Mutating a nanobody against the purine hydroxylase delta subunit

The target, bacterial purine hydroxylase delta subunit apoprotein: MNTSLNTFRLEMKVNGQLVSLDIPPTLRLIDVLRDELRLTGTKEGCGEGECGACSVLLDGKLVNSCLILAPQAHGKEVITIEGLAAQGELHILQKSFAEAGAIQCGFCTPGMILAAKALLDSNPCPTREEIALAISGNLCRCTGYVKIIEAIELAARRLREEKVQEAC

The starting nanobody, numbered sequentially along its chain: QVQLVESGGGLVQVGGSLRLSCVVSGSISSNYIMGWYRQAPGKRREMVADINIFGQARYAGSVKGRFTISRDNAKKTSYLQMNNVKPEDTGVYYCRLETRSDYWGQGTQVTVSS

Predicted complex (target, then binder):
Amino acid sequence: MNTSLNTFRLEMKVNGQLVSLDIPPTLRLIDVLRDELRLTGTKEGCGEGECGACSVLLDGKLVNSCLILAPQAHGKEVITIEGLAAQGELHILQKSFAEAGAIQCGFCTPGMILAAKALLDSNPCPTREEIALAISGNLCRCTGYVKIIEAIELAARRLREEKVQEAC
Amino acid sequence: QVQLVESGGGLVQVGGSLRLSCVVSGSISSNYIMGWYRQAPGKRREMVADINIFGQARYAGSVKGRFTISRDNAKKTSYLQMNNVKPEDTGVYYCRLETRSDYWGQGTQVTVSS
Repeated sequence: MNTSLNTFRLEMKVNGQLVSLDIPPTLRLIDVLRDELRLTGTKEGCGEGECGACSVLLDGKLVNSCLILAPQAHGKEVITIEGLAAQGELHILQKSFAEAGAIQCGFCTPGMILAAKALLDSNPCPTREEIALAISGNLCRCTGYVKIIEAIELAARRLREEKVQEAC
Repeated sequence: QVQLVESGGGLVQVGGSLRLSCVVSGSISSNYIMGWYRQAPGKRREMVADINIFGQARYAGSVKGRFTISRDNAKKTSYLQMNNVKPEDTGVYYCRLETRSDYWGQGTQVTVSS
């Protein structure tokens, strides 16, 4: 553990880049992402883990970054919404949300997309019930959940086609 | 000890181009925001551009579309490409390293002449 005078040397991989910074050990992961790294695609709604706006992937698992102390990410990989794009190209999930009309104000969208990514990485053929469960920790006041579910279904189909996987 | 060294300043004609460089030396984490600020005589220092380690850049409205910031993480260097310069771009350009301990360079003069 790297400590000096009430600081912690946080080392982690964020969106494919190795990062190393000295932070107070009481900072939350969302504080590091937004304030220290200026990755502002991760949103904070409630700050208490109830809305899911602060969702990120930590070693591939969906977590609420507002409930994670930054040292808990040490040695791990964090993926934020900014990390889904490749070489300036939007991820299929981002495109599918736009095409299905699942984006209104956009506040809940980063968390929803990352929840969907966590689901689709382990279950390429989810049922509507499985999709609903995967996003149950994400609240959206602007967008109807039917459209969000449709967007995830569309993305799942496109991802299977892109990888030349067999149909469900 | 962190040191920031700017280079590339000088005289440039209106409509011309100039490239500024800032090299960071010393013991510092790789997770910083590199920025360029400028100060004209009698004016406050103002943000021109900055870029995080992931390559995401922001620009002041007065330079957007004309200036491009970039960085080379391996060389610990940021670059400010100034195209289509205007007289109001005249000033001292400062490199800034935005960490929890803010660092500034000594500045490099850019003078735009007709």

All structures and binding outcomes here are predictions from modeled complexes, and none was measured.

Variant 1 combined Asp50Ile, Ile51Glu and Arg58Tyr in the binder's CDR2. Asp50 had formed a salt bridge with target Arg38, Arg58 had rested against that same arginine despite their like charges, and Ile51 had made no lasting contact. Against the starting sequence, predicted binding was worse. No reliable pose emerged, and the mutations were dropped. Removing the acid opposite Arg38 may have cost something, but so may putting a charge in place of the hydrophobic Ile51.

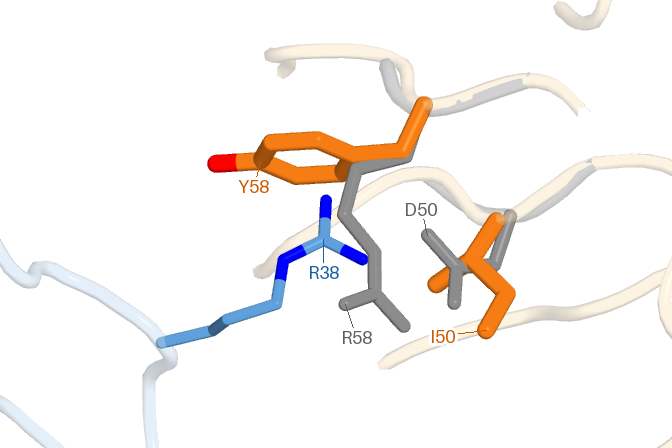
Arg58Tyr and Asp50Ile near target Arg38, overlaid on the earlier pose, with old side chains in gray, new ones in orange and target residues in blue. Here and below, any dashes link polar atoms that lie close in one sampled model; the text counts only contacts that most of the models share.

Variant 2 introduced Asp50Trp and Phe54Trp in CDR2 and Arg100Gln in CDR3. Asp50 had paired with target Arg38, Phe54 had lain against target Val14, Asn15, Gln17, Leu37 and Leu39, and Arg100 had touched target Pro24 and formed a salt bridge with Glu36. Predicted affinity rose, making this the parent sequence. Trp54 kept those neighbors, reached target Val19 and hydrogen-bonded to the Val14 backbone. Gln100 settled against target Leu21 and Asp22, bonding to the latter's backbone. Trp50 leaned on target Arg38, whose backbone gained a hydrogen bond from binder Asn52, while binder Arg58 lost contact. Tryptophan's larger ring and NH donor plausibly suited the partly hydrophobic patch around target Val14, though the three contributions could not be separated.

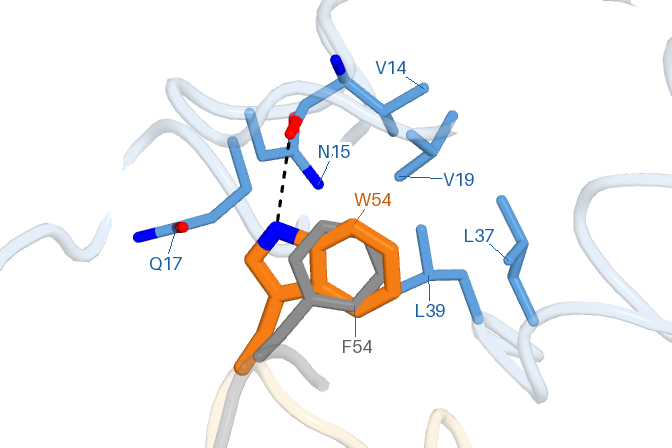
Phe54Trp with target Val14, Asn15, Gln17, Val19, Leu37 and Leu39.

Variant 3 changed the binder by Asn52Glu, Gln56Tyr and Gln100Arg. Asn52 had hydrogen-bonded to the backbone of target Leu37 and Arg38, Gln56 had touched target Glu82, and Gln100 had contacted target Leu21 and Asp22. What followed was a large predicted impairment, with no dependable pose, so the parent sequence stayed. Arginine at 100 had been compatible with a pose in the starting design, which cast more suspicion on the other two mutations. Glutamate, for instance, cannot donate hydrogen bonds to backbone carbonyls as asparagine can.

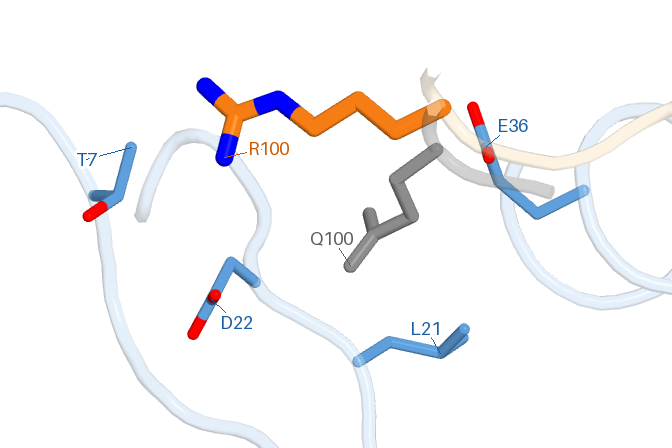
Gln100Arg, overlaid on the earlier pose, with target Thr7, Leu21, Asp22 and Glu36.

Variant 4 carried only Trp50Asp, reverting the residue that had rested on target Arg38. The change helped predicted binding and was carried forward. Asp50 recovered its salt bridge, and binder Arg58 returned to the side of Arg38. The target arginine apparently preferred a compact counter-charge to an aromatic ring, and the acid may also have eased repulsion between the two arginines. This suggested that variant 2 had gained through Phe54Trp, Arg100Gln or both, in spite of Trp50.

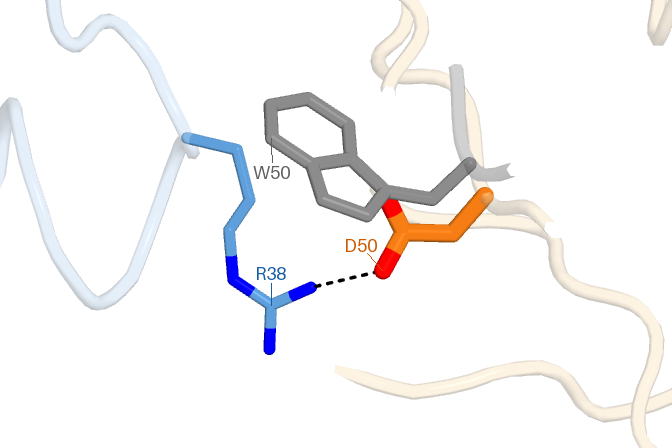
Trp50Asp beside target Arg38.

Variant 5 made Tyr32Ile, Asn52Tyr and Glu98Gln, one in each CDR. Tyr32 had covered target Val19, Leu21 and Leu37 and hydrogen-bonded to the Ser20 backbone. Asn52 had bonded to the backbone of target Leu37 and Arg38, and Glu98 had formed a salt bridge with Arg38. With these mutations, the binder was expected to bind less tightly, and they were discarded. The pose shifted: Ile32 only grazed target Leu21, Glu36 and Leu37, Tyr52 lay against Arg38, and Gln98 hardly reached it. Binder Asp50 lost its salt bridge, and Trp54 lost its contacts with target Val19 and the Asn15 backbone. New backbone bonds from binder Ile28 and Ser30 to target Arg9 and Ser20, respectively, evidently did not compensate.

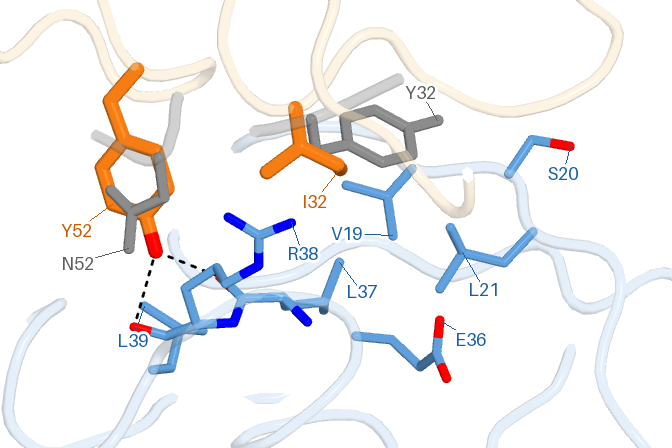
Tyr32Ile and Asn52Tyr with target Val19, Ser20, Leu21, Glu36, Leu37, Arg38 and Leu39.

Variant 6 was Ile33Met alone, at a CDR1 position that had nestled against target Leu37 and Arg38. Relative to the parent sequence, predicted binding was far worse, and Ile33 was retained. The model could not place the binder with confidence. Both residues are hydrophobic, so shape was the likelier issue: long, flexible methionine may have fitted poorly where a compact, branched side chain had sat.

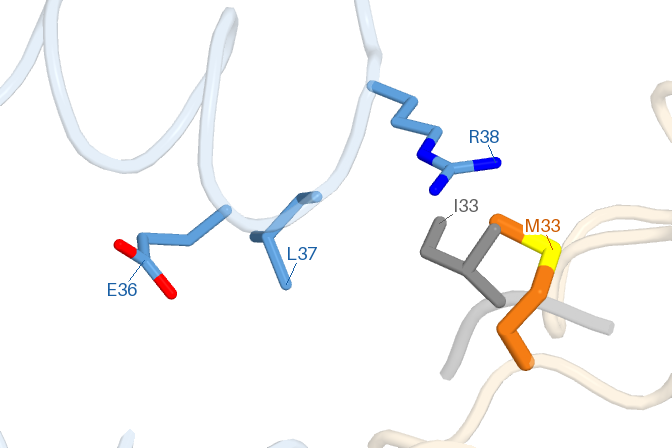
Ile33Met with target Glu36, Leu37 and Arg38.

Variant 7 modified CDR1 through Ser30Arg, replacing a serine that had hydrogen-bonded to the backbone of target Ser20. Predicted affinity fell sharply, and the mutation was not kept. Arg30 lay against target Leu18 and no longer made that bond. A positive charge may have been unwelcome there, but this small exchange of contacts did not explain so large a drop.

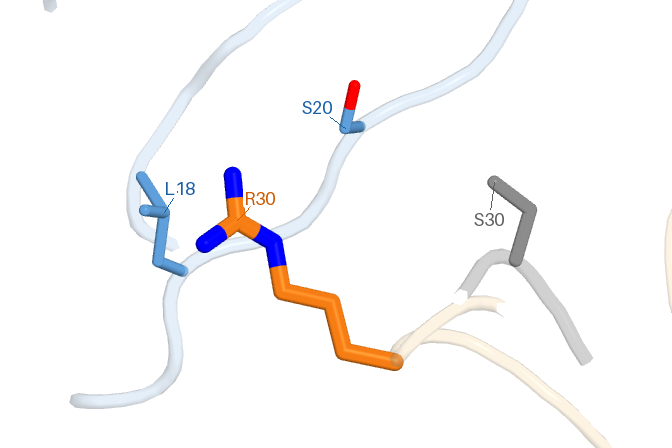
Ser30Arg with target Leu18 and Ser20, the old binder overlaid on the new pose.

Variant 8 combined Trp54Phe, Glu98Gly and Gln100Arg. Trp54 had filled the patch around target Val14 and bonded to the Val14 and Asn15 backbone, Glu98 had paired with target Arg38, and Gln100 had contacted target Leu21 and Asp22. The predicted result was impaired binding, leaving the parent sequence in place. Phe54 touched only target Val14, Gln17 and Leu39, with no hydrogen bonds, and Gly98 made no stable contact. Arg100 returned to target Pro24 and Glu36, and the backbone of binder Gln56 gained a bond to target Arg38. The thinner contact at 54 was a plausible cause, though not an isolated one.

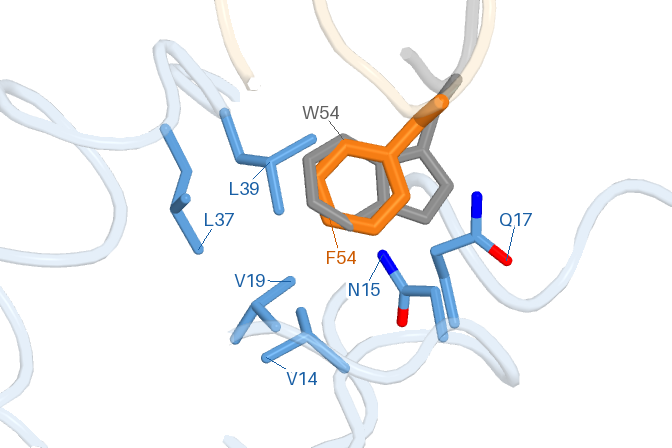
Trp54Phe with target Val14, Asn15, Gln17, Val19, Leu37 and Leu39.

Variant 9 made Asp50Asn, Asn52Gln and Arg58Lys. All three original residues had engaged target Arg38: Asp50 by a salt bridge, Asn52 through its backbone and that of Leu37, and Arg58 by lying alongside. The changes badly hurt predicted binding, gave no credible pose and were dropped. Each looked conservative, but together they removed a counter-charge and lengthened a hydrogen-bonding side chain, in a region that probably demanded precise geometry.

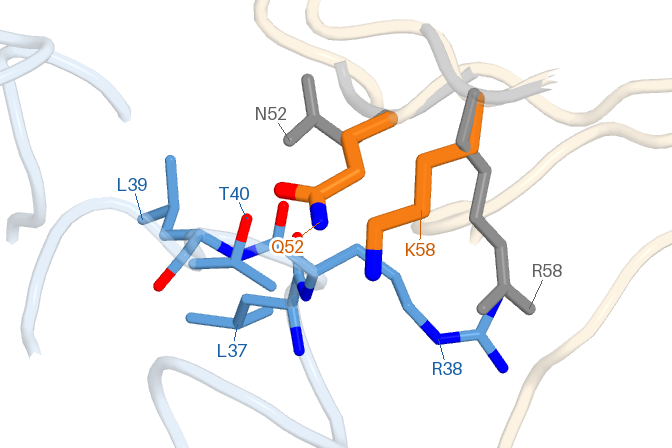
Asn52Gln and Arg58Lys, overlaid on the earlier pose, with target Leu37, Arg38, Leu39 and Thr40.

Variant 10 carried Ser30Thr, Tyr32Thr and Ile53Val. Ser30 and Tyr32 had both bonded to the backbone of target Ser20, Tyr32 had also covered target Val19, Leu21 and Leu37, and Ile53 had touched target Gln17. This binder was expected to bind much less tightly and was set aside. Its placement was unresolved. Losing the ring at 32 seemed the likeliest cause, since threonine is too short to span the same hydrophobic surface.

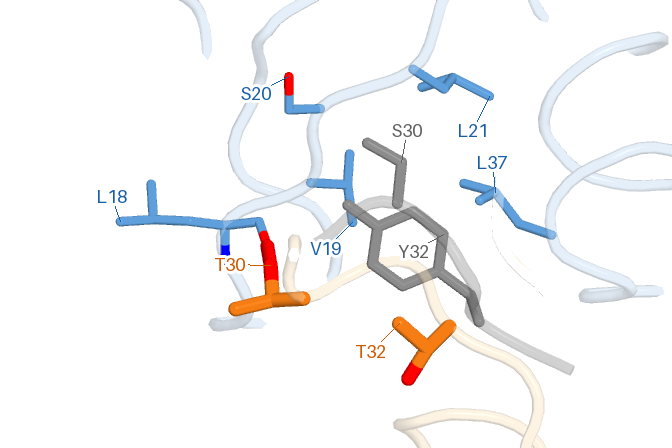
Tyr32Thr and Ser30Thr with target Leu18, Val19, Ser20, Leu21 and Leu37.

Variant 11 introduced Tyr32Ile, Trp54Ile and Thr99His. Tyr32 and Trp54 had shared target Val19 and Leu37 and each had bonded to target backbone, while Thr99 had only brushed target Leu21 and Glu36. Compared with the parent sequence, predicted binding was far worse, and nothing was kept. No trustworthy pose was found. Isoleucine preserved hydrophobicity but offered neither a broad ring nor a side-chain hydrogen bond, so two anchors were probably weakened at once.

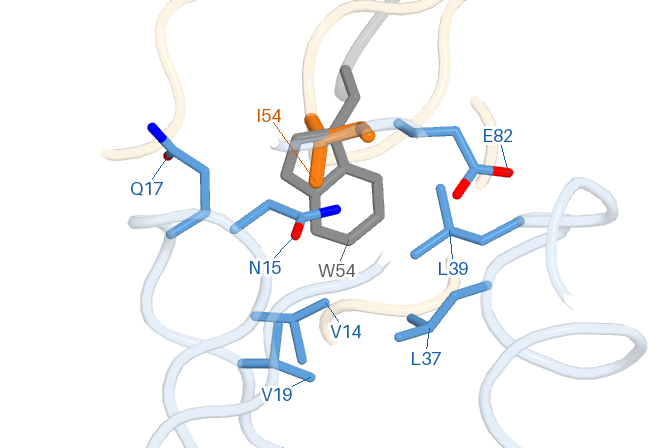
Trp54Ile with target Val14, Asn15, Gln17, Val19, Leu37, Leu39 and Glu82.

Variant 12 brought together Ser30Tyr, Asn31Asp, Thr99Arg and Asp102Ser. Ser30 had bonded to the backbone of target Ser20, Thr99 had skimmed target Leu21 and Glu36, and Asn31 and Asp102 had had no persistent contacts. Predicted affinity rose, and this became the parent sequence. Arg99 lay against target Glu36, formed a salt bridge with it and hydrogen-bonded to the Asp35 backbone. Tyr30 only grazed target Arg9, Ser20 and Asp22, while Asp31 and Ser102 stayed clear. Binder Glu98 lost its salt bridge to target Arg38, and Gln100 lost its packing on target Asp22. A long cation reaching an acidic patch was the most plausible gain, although no variant tested it alone. Neither the Ser30 bond nor the Glu98 bridge appeared essential.

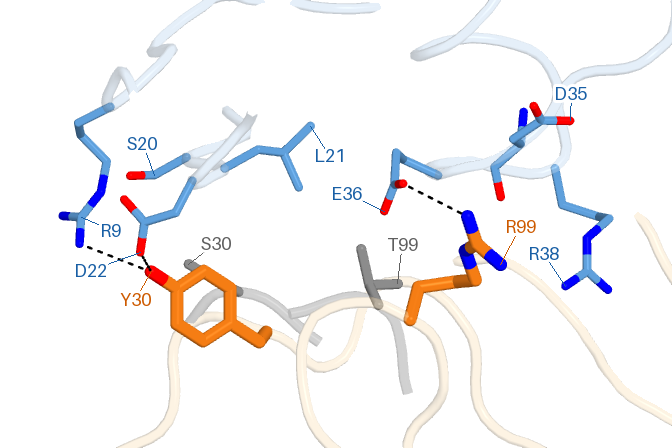
Thr99Arg and Ser30Tyr with target Arg9, Ser20, Leu21, Asp22, Asp35, Glu36 and Arg38.

Variant 13 changed the binder by Ser29Ile, Tyr32Lys and Arg99Lys. Ser29 had made no regular contact, Tyr32 had spanned target Val19, Ser20, Leu21 and Leu37, and Arg99 had held target Asp35 and Glu36. A severe predicted impairment followed, so the parent sequence was retained. Ile29 stayed off the target, Lys32 scarcely reached target Ser20, and Lys99 rested on target Leu21 without a salt bridge. Binder Gln100 lost a hydrogen bond to target Glu36. New contacts from binder Asp31 to target Val19 and Ser20, and from Gln100 to target Asp22, apparently could not replace the ring and the guanidinium group.

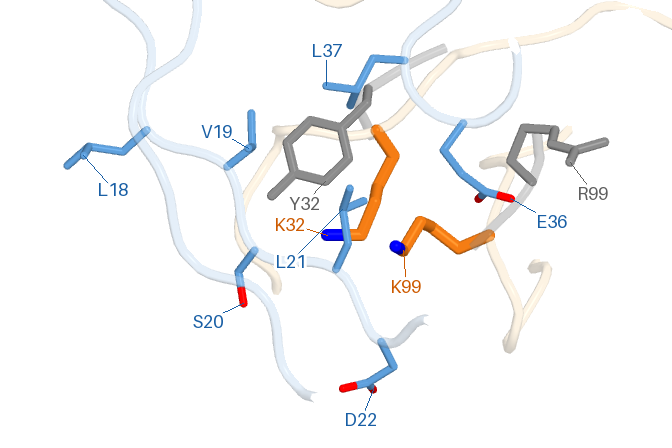
Tyr32Lys and Arg99Lys with target Leu18, Val19, Ser20, Leu21, Asp22, Glu36 and Leu37.

Variant 14 made Tyr32Ser, Asp50Glu, Ile53Ala and Arg99Lys. Tyr32 had covered the surface around target Leu21, Asp50 had paired with target Arg38, Ile53 had touched target Gln17, and Arg99 had engaged target Asp35 and Glu36. The changes hurt predicted binding and were discarded. In a shifted pose, Ser32 lost contact, Glu50 kept the salt bridge, and the Ala53 backbone bonded to target Gln17. Lys99 went to target Ser20 and Leu21, again missing Glu36. Binder Asp31 reached target Val19 and Ser20 and Glu98 regained Arg38, but Trp54 and Gln100 lost their bonds to target Asn15 and Glu36, respectively. Positive charge alone at 99 seemed insufficient, though the missing Tyr32 could also have redirected the lysine.

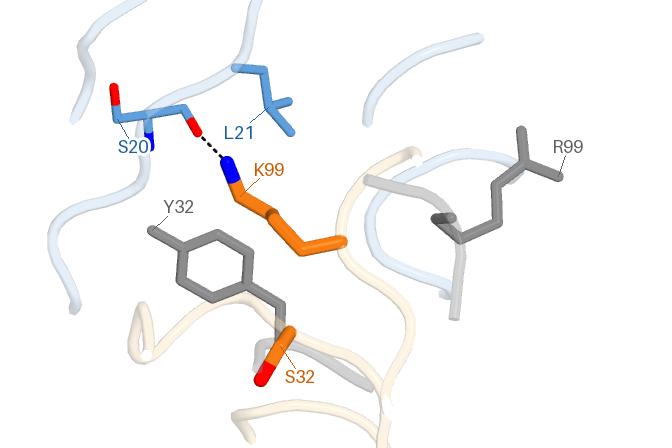
Arg99Lys and Tyr32Ser with target Ser20 and Leu21, the old binder overlaid on the new pose.

Variant 15 was Trp54Ile alone. Trp54 had contacted target Val14, Asn15, Gln17, Val19, Leu37 and Leu39, bonding to the backbone of the first two. With isoleucine, the binder was expected to bind far less tightly, so tryptophan stayed. No convincing pose remained. This isolated the importance of position 54, probably reflecting both the indole's breadth and its hydrogen bonding.

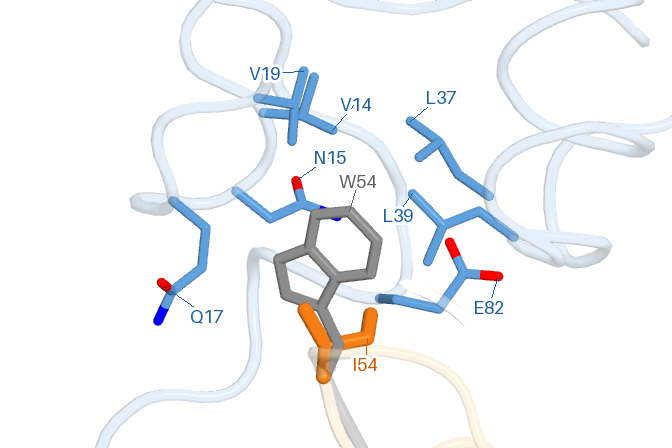
Trp54Ile, overlaid on the earlier pose, with target Val14, Asn15, Gln17, Val19, Leu37, Leu39 and Glu82.

The best design overall was variant 12, carrying Ser30Tyr, Asn31Asp, Phe54Trp, Thr99Arg, Arg100Gln and Asp102Ser. It was predicted to bind far better than the starting nanobody, with moderate confidence in the modeled interface.

Its sequence: QVQLVESGGGLVQVGGSLRLSCVVSGSISYDYIMGWYRQAPGKRREMVADINIWGQARYAGSVKGRFTISRDNAKKTSYLQMNNVKPEDTGVYYCRLERQSSYWGQGTQVTVSS

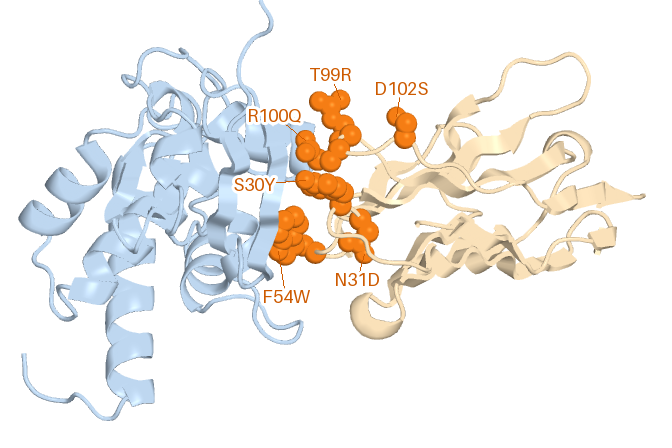
The whole final complex, with the target in pale blue, the binder in pale orange and side chains that differ from the start as orange spheres.

For this target, the predictions favored two binder aromatics that could also hydrogen-bond to backbone: Trp54 on the patch around target Val14, Leu37 and Leu39, and Tyr32 across target Val19, Leu21 and Leu37. Around target Arg38, they favored an acid at binder position 50, branched Ile33 and the short amide of Asn52. In CDR3, they favored Arg99 against target Asp35 and Glu36, with neutral, polar Gln100 beside target Leu21 and Asp22. Single mutations argued against Ile54, Met33, Arg30 and Trp50. Combined mutations argued, less directly, against losing the ring at 32, enlarging Asn52 or substituting lysine for Arg99.